# Side-chain swaps in a minibinder against a Streptomyces tail terminator

The site on the Streptomyces tail terminator posed a problem of mixed chemistry. Its strands and adjoining loops placed nonpolar side chains among hydroxyl groups and charges, so a binder had to cover greasy patches while accommodating polar groups that would otherwise face water.

Target sequence: MSEPLTWGDIEQAAALIIRAALPPGTRVVNELPADLEKKLPLVQVQIAPGGGDDQVTDTALVDIDTFHSTRTGMWDLARDVRAALLAASGTHVPGARVVIDTVDTTSRPAPVPYGSPAIRRAVATYALTSRAQAPA

Starting minibinder, 75 residues: NPEGYGADLTEPETSFRVELAREDLRQYRRKLRRAKRDPGVSRREVRKLRKIVRLIRRYLAFLKARRAAQRRAAQ

Folding the sequences together gives this model.
Amino acid sequence: MSEPLTWGDIEQAAALIIRAALPPGTRVVNELPADLEKKLPLVQVQIAPGGGDDQVTDTALVDIDTFHSTRTGMWDLARDVRAALLAASGTHVPGARVVIDTVDTTSRPAPVPYGSPAIRRAVATYALTSRAQAPA
Amino acid sequence: NPEGYGADLTEPETSFRVELAREDLRQYRRKLRRAKRDPGVSRREVRKLRKIVRLIRRYLAFLKARRAAQRRAAQ
């Protein structure tokens, strides 16, 4: 299966920012994989529904779920992701199709049970504004 | 991908997210009201807050609809 889902522009930029800030071996995905408990730690990045058809493409709510086998690991991962997103405001990440101008935390990380005691999940929501990279 | 978002959520998990989004909406409505009254806050910032309030409202509506569908399926 070589036809992956394409990231939306803002999702792609957020995923690149997060990957650059995390140790190798932490997965950053859009869709959760099968056998999630064998693939921790993991960060899920998704544009939250509700953007509508009005094409508000320069601002989006981005839902960030962090998954880890331990409660401490879950919180550390959530804090690292938040720090990375906040620090990346106004910078262009290599490979990103847009520049993230501002990042606002709309929901701070909070634990949300996943339904398996082997998996600890925290969820957070960020409002990201973006713009196209200016021509050289 | 609205159809793919939260496909793995259970009803209790959806309900918890409804509560989070409801609190976010209250918080951002307050921020917007304060920003509209503060002459030190730019029109650009007010416009951004309006966008965020609108996005949270739509997200909350989606979550409520999903919760209702989950509850119907459980009957």

All structures were predicted, and every verdict on binding was computed from them rather than measured. Each round altered the best design so far, and swaps were carried forward only where stated.

(1) The first round combined Asp8Pro+Arg58Ser. Binder loop residue Asp8 had grazed target Leu32, while Arg58, in helix 2, had rested on target Gly50 and hydrogen-bonded to its backbone. The variant was a poorer predicted binder. Pro8 had no stable contact, Ser58 only brushed target Gly50 and Gly51, and binder Tyr5 stopped packing against target Asp63. Either a stiffened loop or the lost arginine contacts could have been responsible.

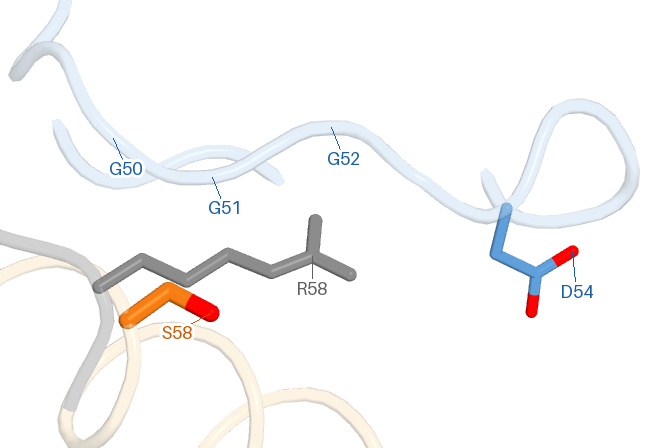
Arg58Ser near target Gly50 and Gly51, with the old side chain in gray, the new one in orange and target residues in blue. Only one of the repeated predictions is pictured each time, with dashes for its possible hydrogen bonds; only those that persist from model to model count as bonds in the text.

(2) Tyr59His changed a helix 2 ring that lay against target Ala48, Pro49 and Leu61. The swap was predicted to be harmless. Histidine lost Pro49 but retained Ala48 and Leu61, suggesting that a smaller ring could cover enough of this nonpolar patch.

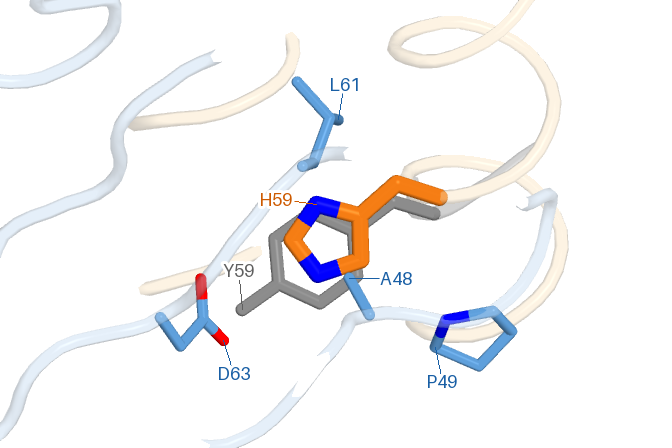
Tyr59His beside target Ala48, Pro49 and Leu61.

(3) Phe16Ala shortened a helix 1 side chain that touched Val112 in a target loop. The result was a far better predicted binder, and the swap was kept. Alanine still reached Val112, so the contacts did not explain the gain. Possibly the ring had been too bulky for a place where a methyl group sufficed.

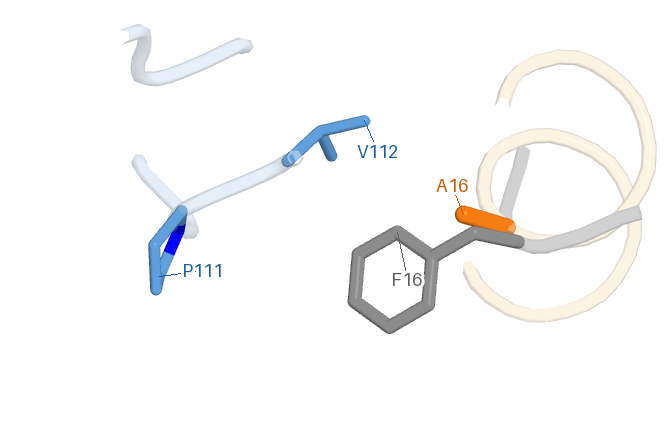
Phe16Ala beside target Pro111 and Val112.

(4) Leu20Thr replaced a helix 1 leucine in light contact with target Ser107, Ala110, Val112 and Val123. It was predicted to be harmful. Threonine kept only a faint touch on Ser107, and binder Ala16 lost target Val112. A shorter, more polar side chain probably covered this largely nonpolar surface less well.

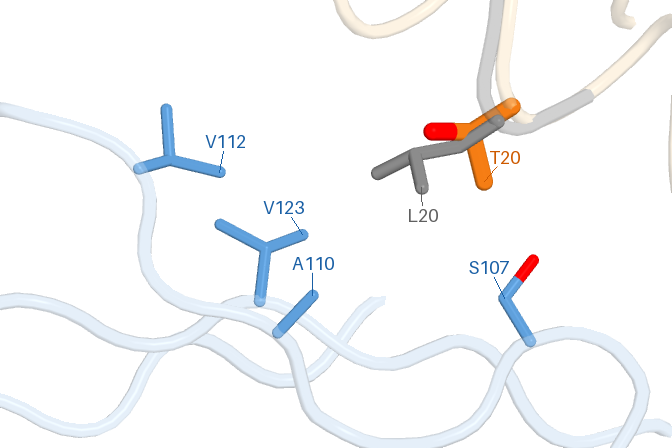
Leu20Thr among target Ser107, Ala110, Val112 and Val123.

(5) Tyr28Phe removed the hydroxyl from a helix 1 residue that hydrogen-bonded to the backbone of target Thr105 and leaned on Thr106. Predicted binding was essentially unchanged. The ring stayed on Thr106, which implied that the hydrogen bond added little.

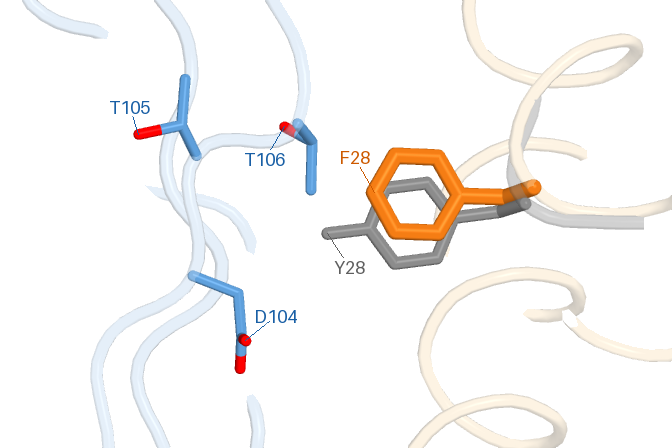
Tyr28Phe next to target Thr105 and Thr106.

(6) Arg58Gly removed a helix 2 side chain that lay against target Gly50. This gave a better predicted binder and was carried forward. Gly58 only skimmed target Pro49 and Gly50, and binder Tyr5 lost a contact with target Ala48. The contacts offered no clear cause, although removing a long, charged side chain may have eased the fit against the target loop.

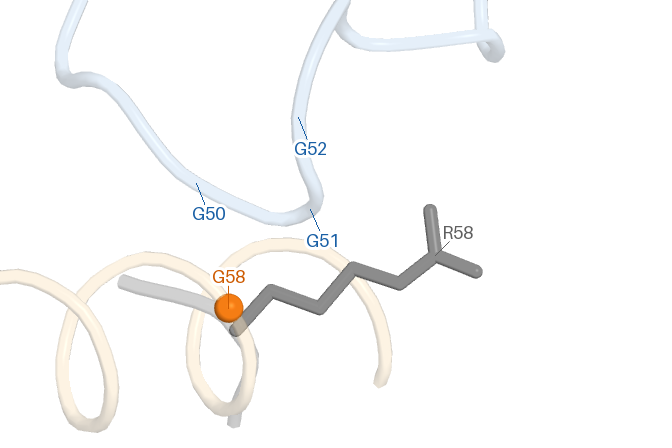
Arg58Gly alongside target Gly50, Gly51 and Gly52.

(7) Leu20Tyr+Lys48Asn altered both binder helices. Leu20 had sat against target Ala110, while Lys48 had formed a salt bridge with target Asp104 and touched Thr129. The pair was predicted to be very harmful. Tyr20 still met Ala110, and binder Glu13 gained packing against target Arg121, but Asn48 lost the salt bridge and scarcely reached Thr129. The missing charge pair, the larger ring or both may have caused the drop.

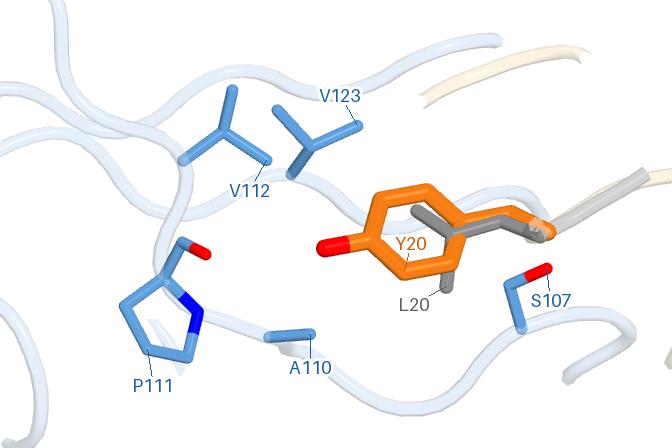
Leu20Tyr with target Ser107, Ala110, Val112 and Val123.

(8) Asp24Ala+Tyr28Phe removed polar groups from helix 1, where Asp24 had touched and hydrogen-bonded to target Ser107 and Tyr28 had rested on target Thr106. A better predicted binder resulted, and both swaps were retained. Both new residues packed against Thr106, and Phe28 also met target Thr105. Binder Glu13, Ile52 and Ile56 gained packing against target Arg121, Asp104 and Leu61, respectively. Since Tyr28Phe alone had been neutral in an earlier design, Asp24Ala was the likelier contributor, though the two may have cooperated. Alanine favors helices and would avoid the cost of partly burying a carboxylate.

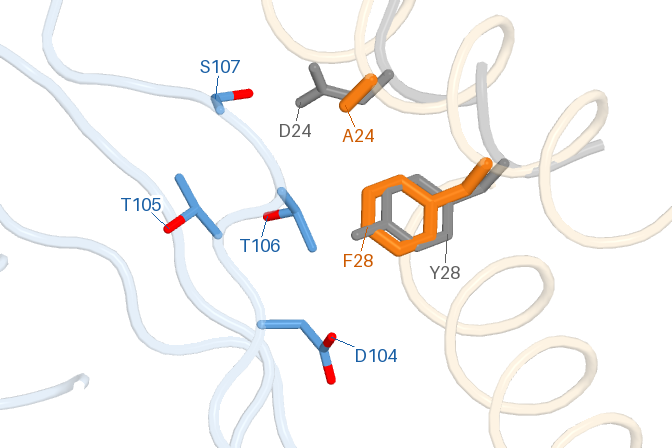
Asp24Ala+Tyr28Phe against target Thr105, Thr106 and Ser107.

(9) Ile52Ser exchanged a helix 2 residue in contact with target Asp104 and Ala127. The variant was a far poorer predicted binder. Serine found no lasting partner, and binder Phe28, Leu55 and Ile56 lost their respective contacts with target Thr105, Ala60 and Leu61. A new hydrogen bond from binder Tyr59 to target Asp63 did not compensate. The nonpolar bulk of isoleucine appeared to support packing well beyond its own position.

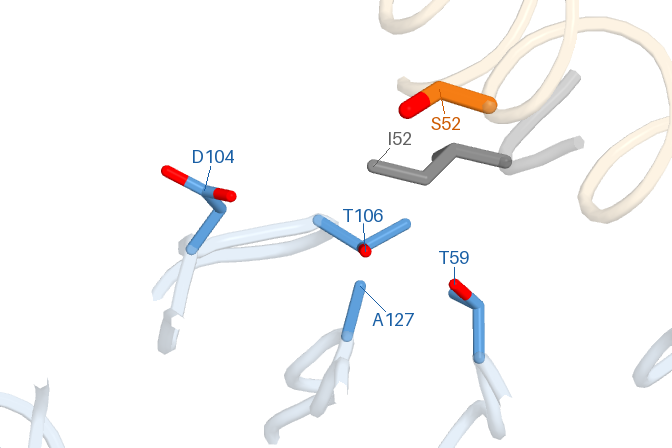
Ile52Ser near target Asp104 and Ala127.

(10) Tyr5Glu+Phe62Leu replaced two binder rings that touched target Pro49. Tyr5, in the loop, had also lain against target Gln46 and Asp63, hydrogen-bonding to the latter. Together the swaps were predicted to be harmful. The binder shifted, leaving Glu5 without a stable contact and Leu62, in helix 2, against target Pro49 and Gly50. Binder Glu13 reached target Val112, and binder Lys48 and Tyr59 gained hydrogen bonds to target Thr102 and Asp63. Trading a ring for a negative charge near Asp63 was a plausible cause, but neither swap was tested alone.

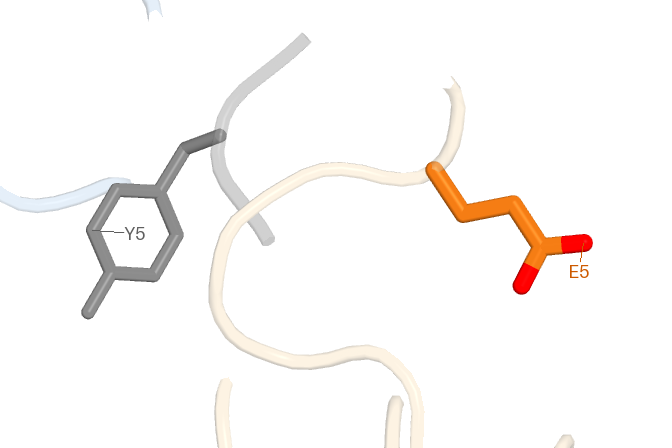
Tyr5Glu, with the old binder overlaid on the new pose and no target residue near enough to be drawn.

(11) Asn1His changed the binder's first residue, which had no persistent contact with the target. The swap was predicted to be neutral. Histidine likewise stayed free, probably explaining the indifference, although a salt bridge appeared elsewhere between binder Arg44 and target Asp101.

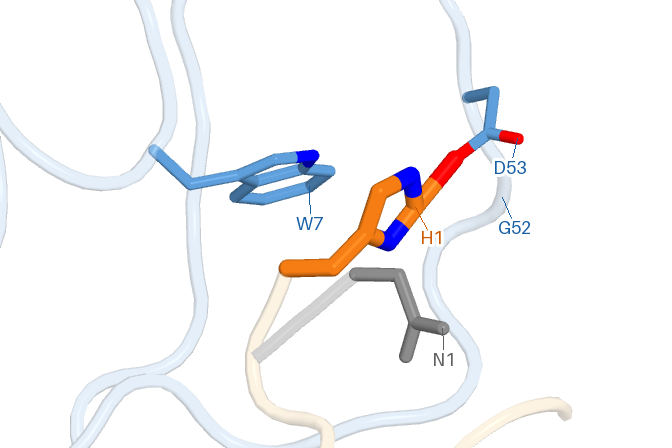
Asn1His with target Trp7, Gly52 and Asp53.

(12) Tyr5Phe took the hydroxyl off the loop residue that covered target Gln46, Pro49 and Asp63 and hydrogen-bonded to Asp63. Predicted binding held steady. Phenylalanine preserved the packing, while binder Tyr59 picked up a hydrogen bond to Asp63 and binder Glu13 met target Val112. The ring therefore seemed to matter more than its hydroxyl.

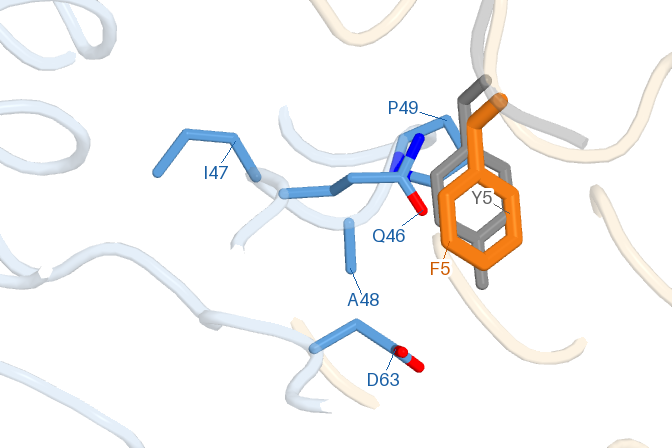
Tyr5Phe against target Gln46, Pro49 and Asp63.

(13) Arg17Tyr replaced a helix 1 arginine that formed salt bridges with target Asp63 and Asp65, touched Val123 and sat near the like charge of target Arg121. The variant was neither a better nor a poorer predicted binder. Tyrosine kept Val123 and hydrogen-bonded to Asp65, while binder Glu13 and Leu55 lost packing against target Arg121 and Gly51. Relief of repulsion, together with the new bond, may have offset the lost salt bridges.

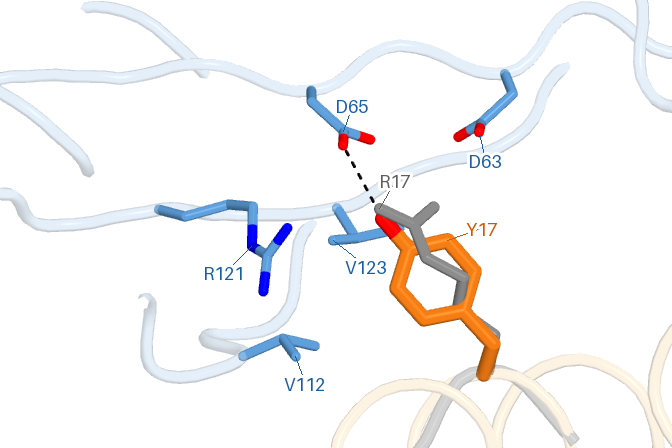
Arg17Tyr among target Asp63, Asp65, Arg121 and Val123.

(14) Asp8His+Ile56Leu changed a loop residue with no regular partner and a helix 2 residue touching target Leu61 and Thr106. The combination was predicted to be harmless. His8 grazed target Leu32 and Gln44, Leu56 retained only Leu61, and binder Phe28 lost target Thr105. Keeping a nonpolar side chain on Leu61 was perhaps sufficient.

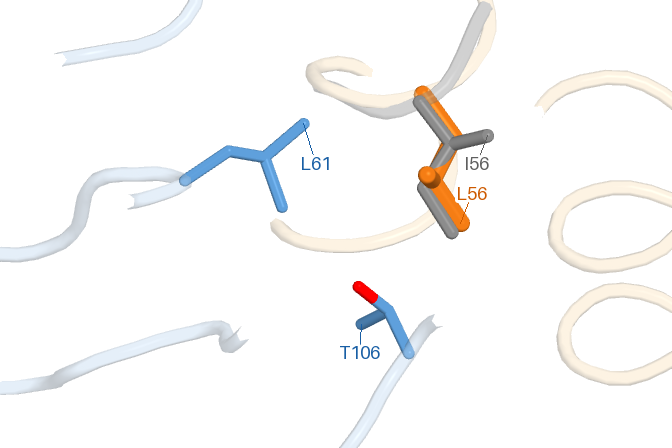
Ile56Leu beside target Leu61 and Thr106.

(15) Gly6Leu+Phe28Leu introduced leucines at a loop glycine that made no sustained contact and at the ring lying on target Thr105 and Thr106. This produced a poorer predicted binder. Leu6 packed against target Gln46 and hydrogen-bonded to it through its own backbone, whereas Leu28 kept only Thr106. Binder Tyr5 also reached target Ala48, and binder Tyr59 hydrogen-bonded to target Asp63. Losing either the flexible glycine or the broad ring may have outweighed these additions.

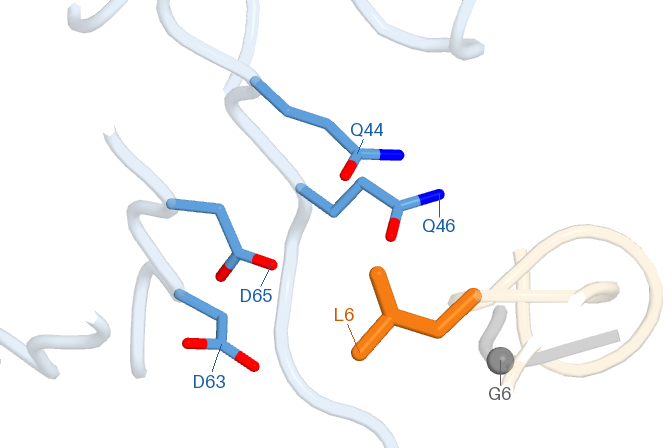
Gly6Leu near target Gln44, Gln46, Asp63 and Asp65.

(16) Lys51Arg+Gly58Ser enlarged two helix 2 residues, the first lightly touching target Thr59 and the second skimming target Pro49 and Gly50. The pair made little predicted difference. Arg51 settled against Thr59 and hydrogen-bonded to target Thr57, and Ser58 rested on Gly50. Binder Lys48 gained a hydrogen bond to target Thr102, while binder Leu55 lost target Gly51. Serine's acceptability here hinted that proline had been the liability in round 1, although the backgrounds differed.

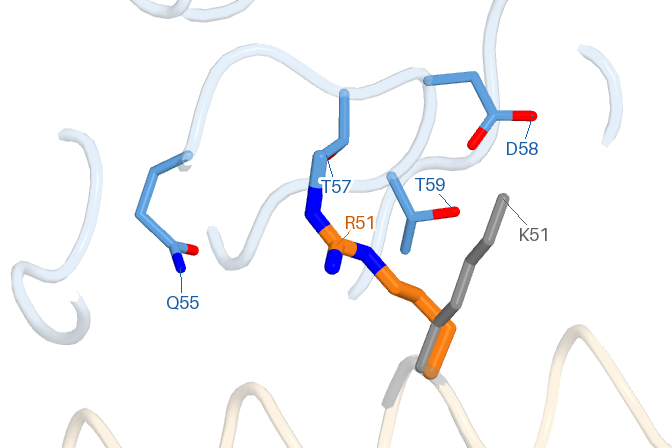
Lys51Arg next to target Thr57 and Thr59.

(17) Tyr59Arg put a charged side chain in place of the ring covering target Ala48, Pro49 and Leu61. The swap was predicted to be harmful. Arginine kept Ala48 and Leu61 and formed a salt bridge with target Asp63, but it left Pro49, and binder Ile56 lost Leu61. New contacts from binder Tyr5 and Lys48 to target Ala48 and Thr102 did not rescue it. Because histidine had given up Pro49 without penalty, the absence of a ring or the charge on a nonpolar patch was the likelier cause.

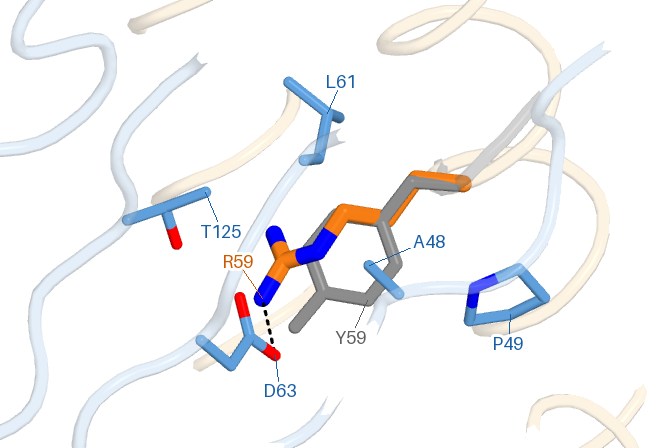
Tyr59Arg among target Ala48, Pro49, Leu61 and Asp63.

The best design overall came from round 8 and carried Phe16Ala+Asp24Ala+Tyr28Phe+Arg58Gly. It was a far better predicted binder than the start, and its interface was modelled with confidence.

Final sequence: NPEGYGADLTEPETSARVELAREALRQFRRKLRRAKRDPGVSRREVRKLRKIVRLIRGYLAFLKARRAAQRRAAQ

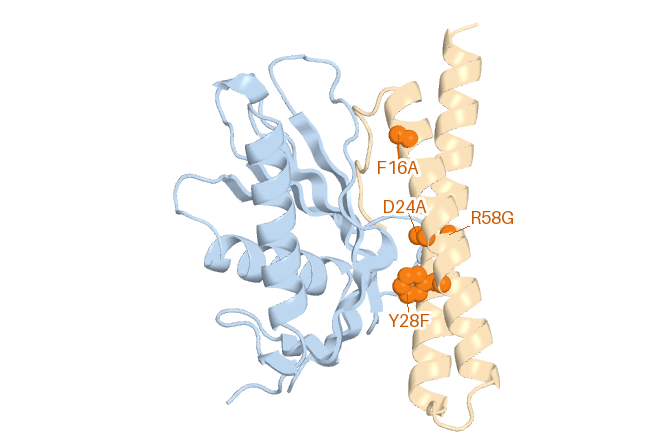
The final complex, with the target in pale blue, the binder in pale orange and side chains that differ from the start as orange spheres.

The predictions favored nonpolar cover of the target's strands and the Pro49 loop. On binder helix 2, this meant a bulky hydrophobic residue at position 52 over target Ala127, aliphatic residues at 55 and 56 on target Leu61, and a ring at 59 over target Ala48 and Leu61. Rings also suited binder position 5, which shared target Pro49 with binder Phe62, and position 28, on target Thr106, and neither needed a hydroxyl. Leucine was preferred to threonine at binder position 20, while small residues were favored at 16 and 58, and probably at 24.

Binder Glu13, Arg17 and Lys48 supplied charges opposite target Arg121, the Asp63 and Asp65 pair, and Asp104, respectively, although tyrosine served about as well at 17. The predictions argued against a bulky ring at binder position 16, small polar residues at 20 or 52, and arginine at 58 or 59, even where it offered an extra salt bridge.